# Fitting a minibinder to a cohesin domain

The surface this binder covers consists mostly of β-strands and belongs to a cohesin domain-containing protein from unclassified Acidobacteriota. All structures and binding changes here are computed predictions, and none has been checked by measurement.

Target sequence: MRVGSGPYTVPISVAGASRLSTITISVTYNPALVRVRSVQEGTFMRQGGIAPAFNSQVDEKSGRIDIVITRPGDQTGASTAGLLAAILLEPLAAGTGSLAVTGSATVPGGASAPLQFLPAGITVR

Starting binder, 67 residues: MEIDLDDPDERIARLDDGRVRVAMTPYRGDDEETRRRFREKMREFFKDPEELERVIREIDRIERREQ

Here is the predicted structure of the unmutated complex.
């Protein structure tokens, strides 16, 4: 990623899902390196023709993105794999920073679905 | 310009451990190198090659809309 170029897309992808009803993702980034242009909904949680509640908030001062996706009233859930969301980033300054990711998910009925996140980082040149 | 994420070799080794896997991999549709890298890194992540290609088309559609 280079200053003055943009935007770059950071897709948030899922695989190995079984009946996801809700998912919450929090991403921490360095706001001196990149600016969040937008957070866009993917189609994974629309599986089966469901219209999910998709909410995102960006705190540019702290460098935090919160995404909450809920399939209202759904007893089936979303399974297998797909795109949860996409973050569009614009580079601001040269440097290296991490993308720290945390989150949680539930199945219908509210039981937790354990998540595994791969570590990620950004280098702007 | 390049976006570099951590090497996925350890990520691939931990795939399919029973948990829902979540990945963030940089992409830019007008850059053939990032498209190729995305396909290579995400081939093991998406078991079905058609899922991978559908996700790529979805990302491309998002990028066109955000121009």
């Amino acid at each position: 990623m280079r200053v003055g170029s943009g935007p770059y897309t950071v897709p948030i992808s899922v695989a190995g899902a079984s009946r996801l009803s809700t998912i919450t993702i929090s991403v921490t980034y360095n706001p001196a390196l990149v600016r969040v242009r937008s957070v866009q909904e993917g189609t994974f949680m629309r599986q089966g023709g469901i219209a999910p509640a998709f909410n995102s908030q960006v705190d540019e001062k702290s460098g935090r993105i919160d995404i909450v996706i809920t399939r209202p009233g759904d007893q089936t859930g979303a399974s297998t794999a797909g795109l949860l969301a996409a973050i569009l980033l614009e580079p601001l300054a040269a440097g290296t920073g991490s993308l720290a990711v945390t989150g949680s998910a539930t199945v219908p009925g509210g039981a937790s679905a354990p998540l595994q996140f791969l570590p990620a980082g950004i280098t702007v040149r | 310009m390049e976006i570099d994420l951590d090497d996925p070799d350890e990520r691939i080794a931990r795939l399919d451990d029973g948990r829902v896997r979540v990945a963030m991999t940089p992409y830019r549709g007008d850059d053939e190198e990032t498209r190729r890298r995305f396909r290579e890194k995400m081939r093991e992540f998406f078991k079905d090659p058609e899922e991978l290609e559908r996700v790529i088309r979805e990302i491309d559609r998002i990028e066109r809309r955000e121009q």

In the starting model, the binder's second strand (around residues 20–24) pairs with target backbone on both sides, at Ser13 and Ala15 and at Pro114, Gln116 and Leu118. Its second and third helices cover the adjoining surface, including target Pro11, Gln40 and Leu83. Each step makes substitutions in the running best, initially this starting binder.

## Step 1

Q: Which better describes L5A/F45S: a stronger predicted binder than the running best, or a weaker one?

A: A weaker one, so it is set aside. Binder Phe45, in the second helix, lies against target Ser13, Val14 and Ala15, whereas serine only grazes Ala15 and Leu118. In the first strand, binder Leu5 gives up a faint contact with target Gly121. Losing the broad aromatic surface is the likelier cause, though the two changes are not separated.

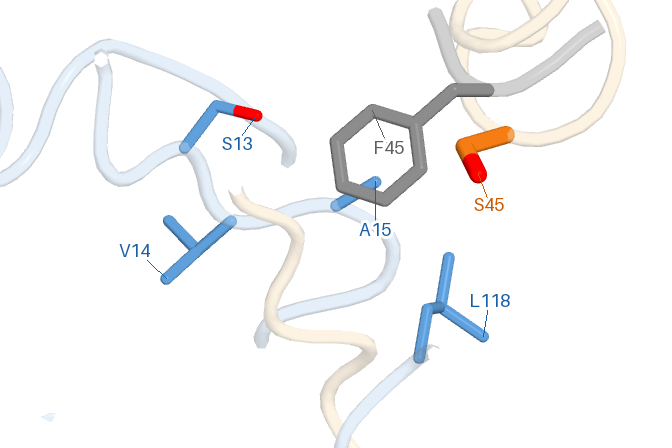
F45S near target Ser13, Val14, Ala15 and Leu118, with the old side chain gray, the new one orange and target residues blue. Only one of the repeated predictions is pictured each time, with dashes for its possible hydrogen bonds; only those that persist from model to model count as bonds in the text.

## Step 2

Q: Is V22I/T25A predicted to impair binding?

A: No, it improves predicted binding and becomes the running best. Both positions lie in the binder's second strand. Ile22 keeps valine's backbone hydrogen bonds to target Gln116 and Leu118 and its contact with Phe117, and also reaches target Val14. An extra carbon on a strand-friendly side chain may fill this hydrophobic space better. Binder residue 25 stays peripheral, although a contribution from it cannot be excluded.

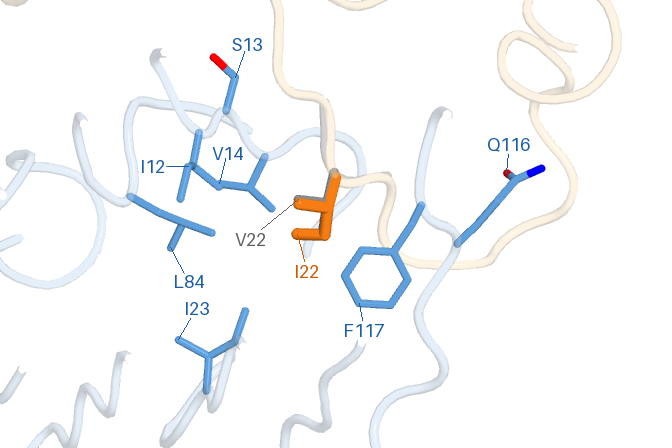
V22I among target Val14, Leu84, Gln116 and Phe117.

## Step 3

Q: Is modelled binding enhanced by R21Y/F45I?

A: No, it is greatly diminished, and the pose shifts. Binder Arg21, in the second strand, makes a backbone hydrogen bond to target Ala15 and rests against it; tyrosine loses the bond and only skims the area. Binder Ile45 holds none of phenylalanine's contacts with target Ser13, Val14, Ala15 and Leu118. Both changes loosen the grip on one target strand, which plausibly lets the binder move.

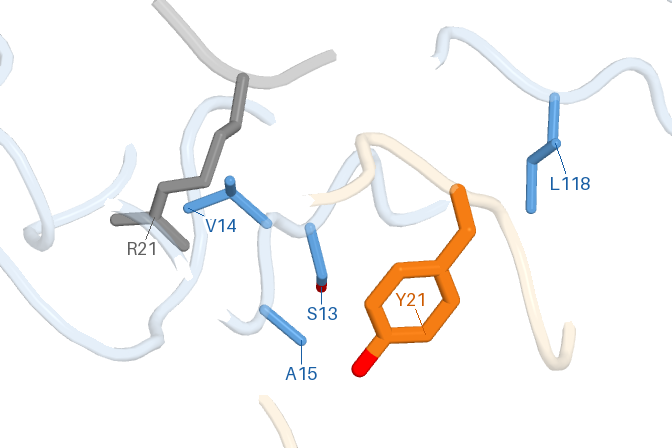
R21Y near target Ser13, Val14, Ala15 and Leu118, with the old binder laid onto the new pose.

## Step 4

Q: Is A13P/F38S/M42F likely to strengthen binding?

A: No, it is predicted to weaken it greatly. In the binder's second helix, Ser38 loses phenylalanine's contact with target Pro11, and Phe42 only brushes that proline. Binder Pro13 sits at the fringe of target Gln116 and Leu118, and may distort the first helix because proline lacks a backbone NH. Binder Tyr27 also loses its backbone bond to target Thr9. Lost packing and a disturbed fold could both contribute.

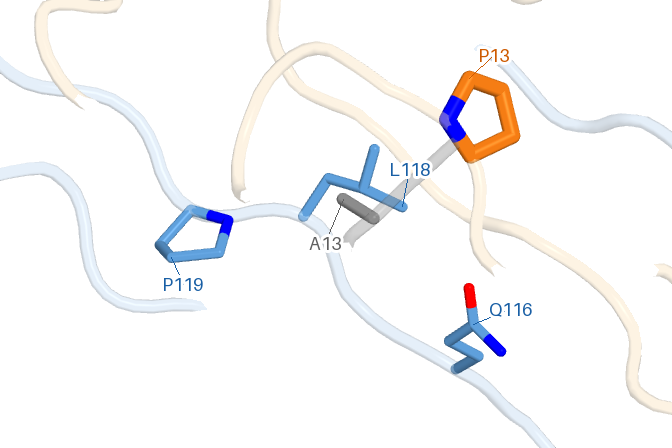
A13P beside target Gln116, Leu118 and Pro119.

## Step 5

Q: How should L5F/D16E/R21K rank against the running best in predicted binding?

A: Level with it, so the running best stays. Binder Lys21 keeps the backbone bond to target Ala15, though with less packing than arginine. Binder Glu16, in a loop, just reaches target Gln116, and binder residue 5 has no steady target contact before or after. The modest contact changes fit the neutral result.

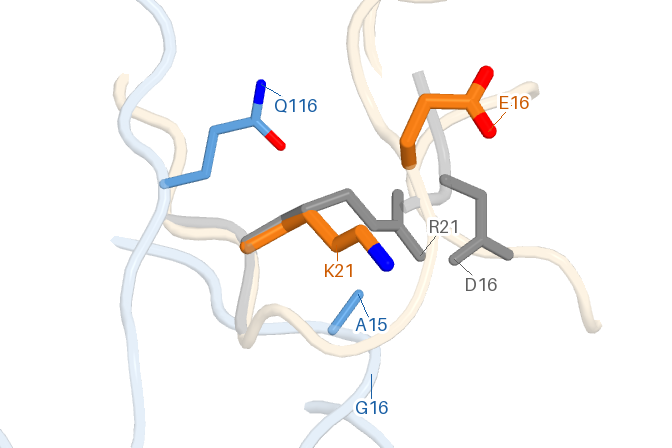
R21K and D16E near target Ala15, Gly16 and Gln116.

## Step 6

Q: Does M1Q/D7N/R65K improve predicted binding?

A: No, it is roughly neutral and is not kept. Glutamine at the binder's N-terminus gives up methionine's contacts with target Met1, Tyr8 and Ile122. Binder loop residue 7 stays clear of the target, and Lys65 in the third helix loses a marginal contact with target Gln40. These contacts appear dispensable.

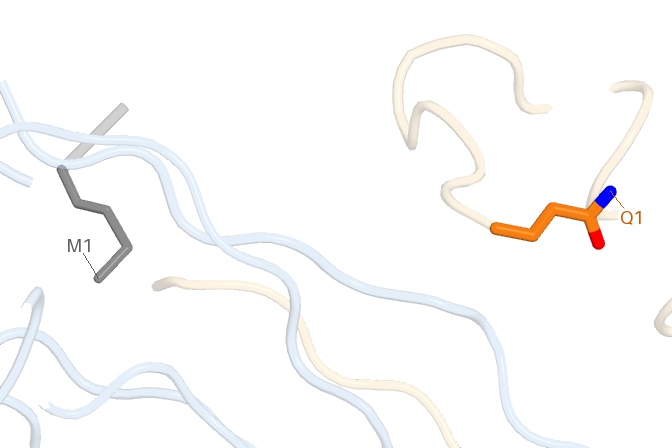
M1Q, with the old binder laid onto the new pose and no target residue close enough to draw.

## Step 7

Q: Is A13Q/F38E/E58D expected to bind more strongly than the running best, or more weakly?

A: Far more weakly, and the variant cannot be placed reliably on the target. Only the old contacts can guide an explanation. Binder Glu58, in the third helix, hydrogen-bonds to the side chain and backbone of target Thr43, which the shorter aspartate may not reach. F38E puts a charge where a ring covered target Pro11. Binder Ala13 had no steady contact, so any effect there is harder to explain.

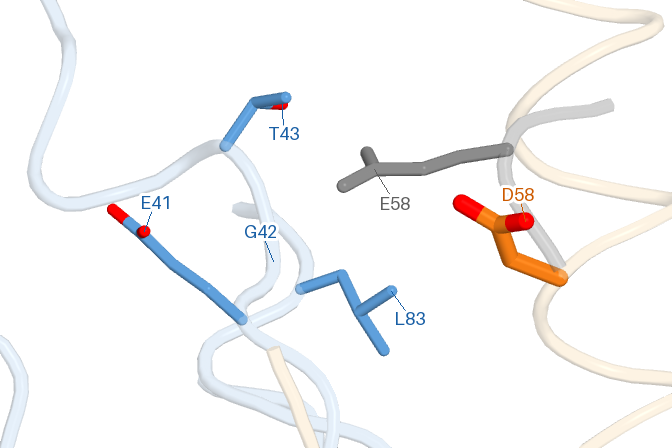
E58D near target Gly42, Thr43 and Leu83, with the variant laid onto the earlier design's pose.

## Step 8

Q: Does A25L/F45H/V55T impair modelled binding?

A: Yes, it does. Binder His45 is aromatic, but smaller and more polar than phenylalanine, and keeps only light contact with target Ala15 and Leu118. In the third helix, binder Thr55 sits more loosely on target Gly82 and Leu83 than valine did, while binder Leu25 remains peripheral. New hydrogen bonds to target Tyr8 and Thr80 apparently do not repay the lost nonpolar packing.

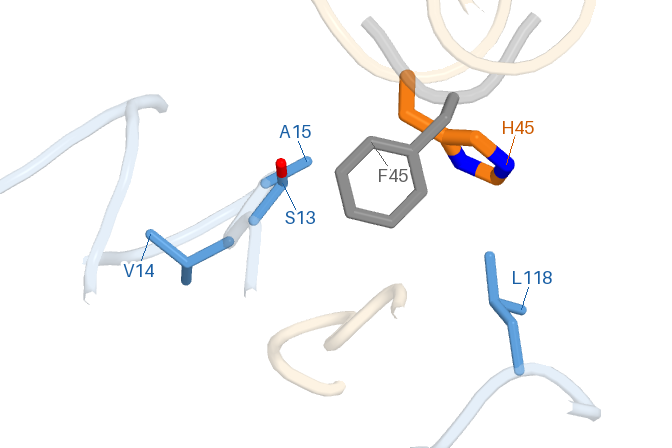
F45H against target Ser13, Val14, Ala15 and Leu118.

## Step 9

Q: Does M1G/P26G/R28N enhance predicted binding?

A: Yes, and it becomes the running best. All three positions are in binder loops. Gly1 trades methionine's packing for faint contacts with target Arg2 and Arg125. Gly26 grazes target Thr9 as proline did, and Asn28 lies against target Tyr8 as arginine did. The contacts do not explain the gain; added backbone freedom is one possibility.

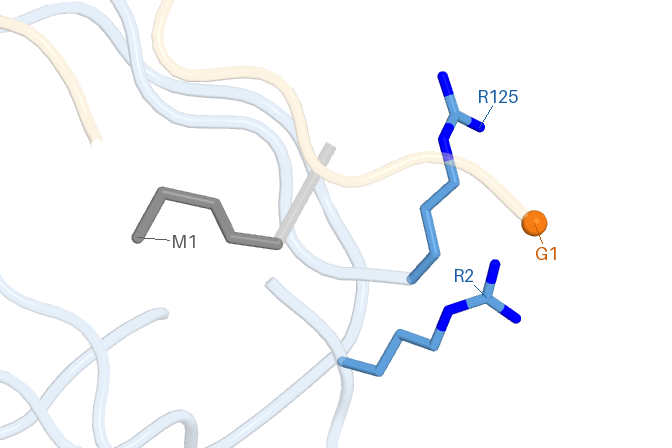
M1G near target Arg2 and Arg125, with the old binder laid onto the new pose.

## Step 10

Q: Is F45I/I59S likely to strengthen binding?

A: No, the prediction is a large loss and a shifted pose. Binder Ile45 retains just a trace of contact with target Ala15, so hydrophobicity alone seems a poor replacement for the flat ring. Binder Ile59, in the third helix, spans target Thr9, Pro11 and Leu83, which small, polar serine cannot do. Binder Tyr27 also loses its hold on target Thr9 and Pro11.

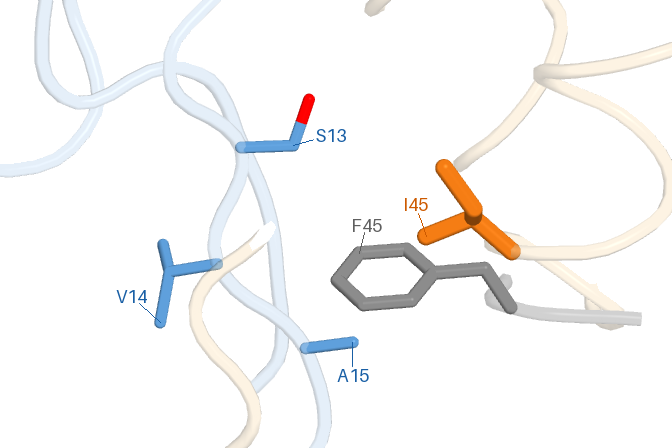
F45I beside target Ser13, Val14 and Ala15.

## Step 11

Q: Where does D6T/I12L/E63A rank against the running best in predicted binding?

A: Above it, and all three substitutions are carried forward. Binder Thr6, in a loop, keeps the backbone pairing with target Gly121 and adds packing and a side-chain hydrogen bond to that glycine's backbone. Binder Leu12, in the first helix, settles against target Leu118 and Pro119, where isoleucine only brushed Gln116. Binder Glu2 also gains a backbone bond to target Arg125. Together these gains seem to outweigh the hydrogen bond to target Thr9 that E63A removes from the third helix.

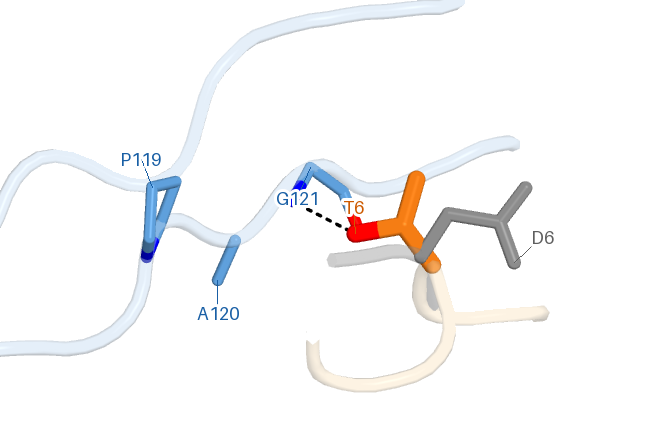
D6T alongside target Pro119, Ala120 and Gly121.

## Step 12

Q: Does D16E/V20I/M24V improve computed binding?

A: No, it makes it worse. In the binder's second strand, Ile20 keeps valine's nonpolar contacts but loses the backbone bond to target Pro114. Binder Met24 reaches target Val10, Ile12, Leu99 and Val101, whereas the shorter valine misses Leu99. Binder Glu16 gains a backbone hydrogen bond to target Gln116, which apparently cannot offset a poorer strand fit.

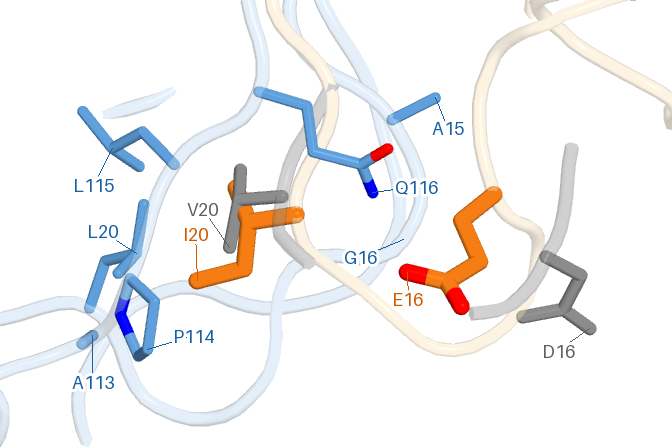
V20I and D16E near target Leu20, Pro114, Leu115 and Gln116.

## Step 13

Q: Which better describes D16E/R21K/E66N in the model: a stronger binder or a weaker one?

A: A weaker one. Binder Glu66, late in the third helix, hydrogen-bonds to target Ser38 and Gln40. The shorter, uncharged asparagine loses both bonds, though it keeps contact with target Arg37 and Leu88. Binder Glu16 gains contact with target Gln116, and Lys21 again packs less against target Ala15. Those two substitutions were tolerated in step 5, on an earlier design, making E66N the leading suspect.

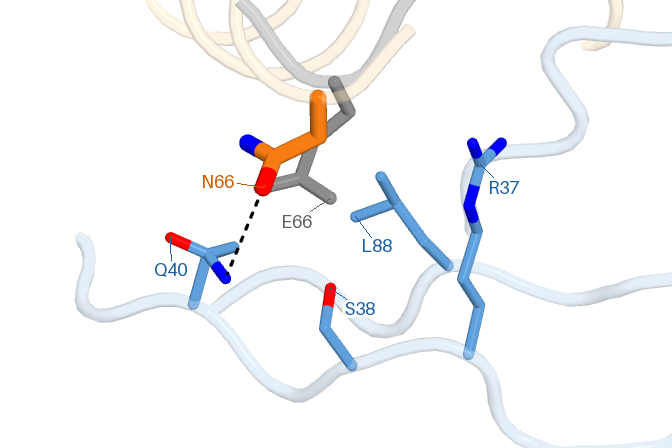
E66N near target Arg37, Ser38, Gln40 and Leu88.

## Step 14

Q: Is E2G/A23G expected to impair binding?

A: Yes, severely. Binder Glu2, in the first strand, holds target Arg125 through a salt bridge and a backbone bond, and glycine loses both. Nearby binder residues Ile3, Leu5 and Thr6 lose contacts too. Binder Gly23 keeps its backbone bond to target Ser13 but lacks the methyl group that met Leu118. Glycine's flexibility may also destabilize both strands.

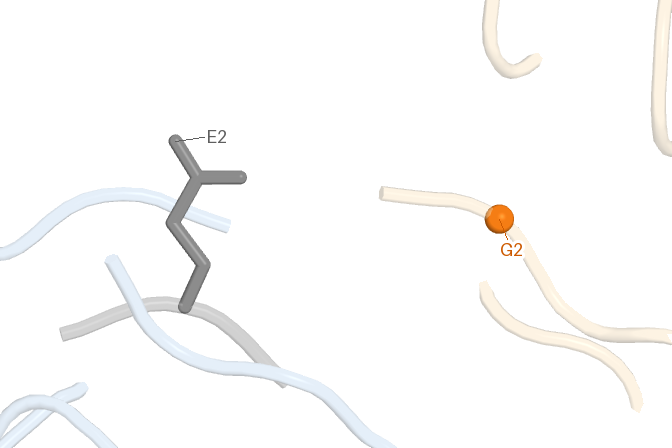
E2G, with the old binder laid onto the new pose and no target residue near enough to be shown.

## Step 15

Q: Is predicted binding enhanced by L5F/R11E?

A: No, it is diminished. Unlike in step 5, binder Leu5 now nestles against target Val10, Leu99 and Ile122. Phenylalanine reaches target Tyr8 and Leu89 but loses Leu99, suggesting that the ring fits this space less well. Binder residue 11, in the first helix, has no steady target contact, though its charge reversal could act indirectly.

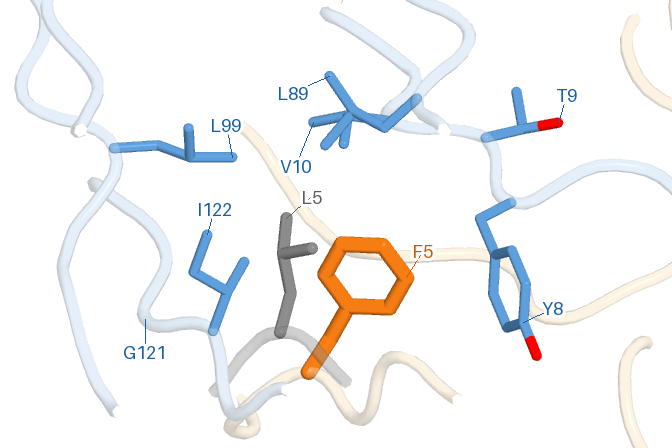
L5F among target Tyr8, Val10, Leu89, Leu99 and Ile122.

## Step 16

Q: Is G1Q/L5F/E66N likely to strengthen binding?

A: No, the model favors weaker binding. Binder Gln1 adds contacts with target Pro91, Ala93, Val124 and Arg125, including a hydrogen bond to the Ala93 backbone. However, binder Phe5 again misses target Leu99, and Asn66 again loses the bonds to target Ser38 and Gln40. Any benefit from glutamine could be masked by these losses.

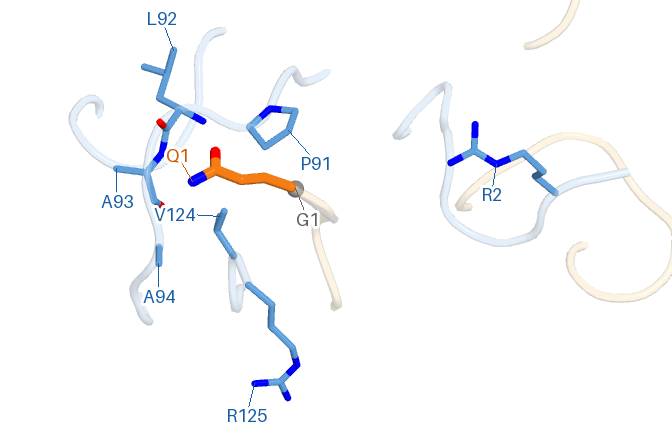
G1Q near target Pro91, Ala93, Val124 and Arg125.

## Step 17

Q: How should L5F/V20I be ranked against the running best in modelled binding?

A: Below it. Binder Phe5 once more exchanges target Leu99 for Leu89. Binder Ile20 keeps both backbone bonds this time but loses contact with target Leu20. Both larger side chains may suit their spaces less well, though neither is tested alone.

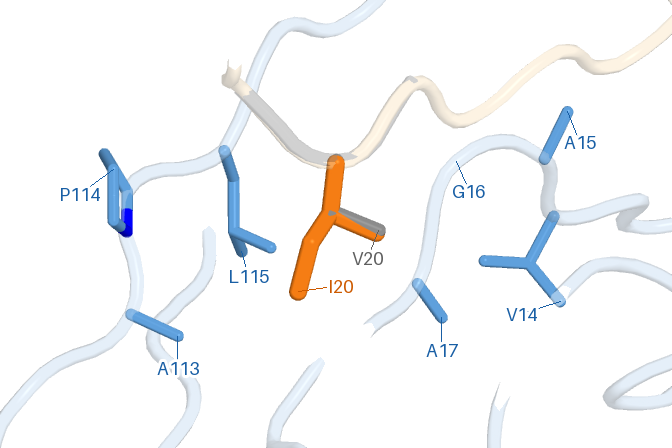
V20I beside target Ala17, Pro114 and Leu115.

## The overall best design

The design from step 11 is the overall best. It carries M1G/D6T/I12L/V22I/T25A/P26G/R28N/E63A, has a confidently modelled interface and is predicted to bind far better than the starting binder.

Final sequence: GEIDLTDPDERLARLDDGRVRIAMAGYNGDDEETRRRFREKMREFFKDPEELERVIREIDRIARREQ

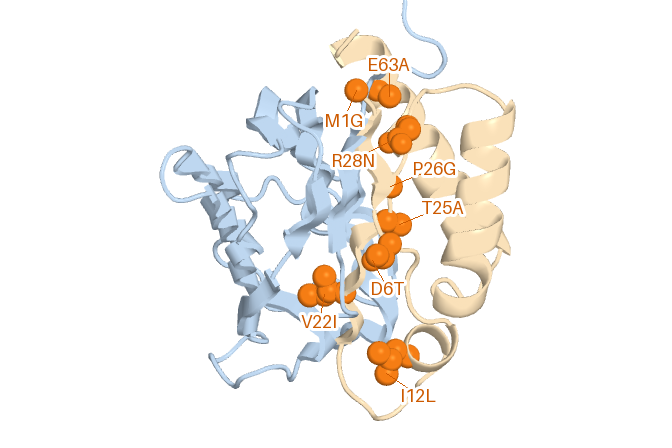
The whole final complex, with the target pale blue, the binder pale orange and the side chains that differ from the start as orange spheres.

## What this target wants

The predictions favor two binder strands paired with target backbone, although every preference is inferred from combined substitutions. In the first strand and its following loop, they favor acidic Glu2 and Asp4 by target Arg125, nonpolar Ile3 and Leu5 by target Ile122, and the Thr6 hydroxyl by target Gly121. In the second strand, they favor closely fitted nonpolar side chains: compact Val20, Ile22 against target Phe117, small Ala23, and Met24 long enough to reach target Leu99.

Around these strands, the favored binder covers target Pro11 with Phe38 and Ile59, target Ser13 to Ala15 with Phe45, target Leu83 with Val55, and target Leu118 and Pro119 with Leu12. Binder Glu58 and Glu66 supply long polar side chains that reach target Thr43, Ser38 and Gln40.

The predictions argue against replacing either of those phenylalanines, shortening those two glutamates, putting glycine in the paired strands or proline in the first helix, and enlarging binder residue 20 or a well-seated Leu5. They favor preserving backbone pairing and snug packing over simply adding contacts.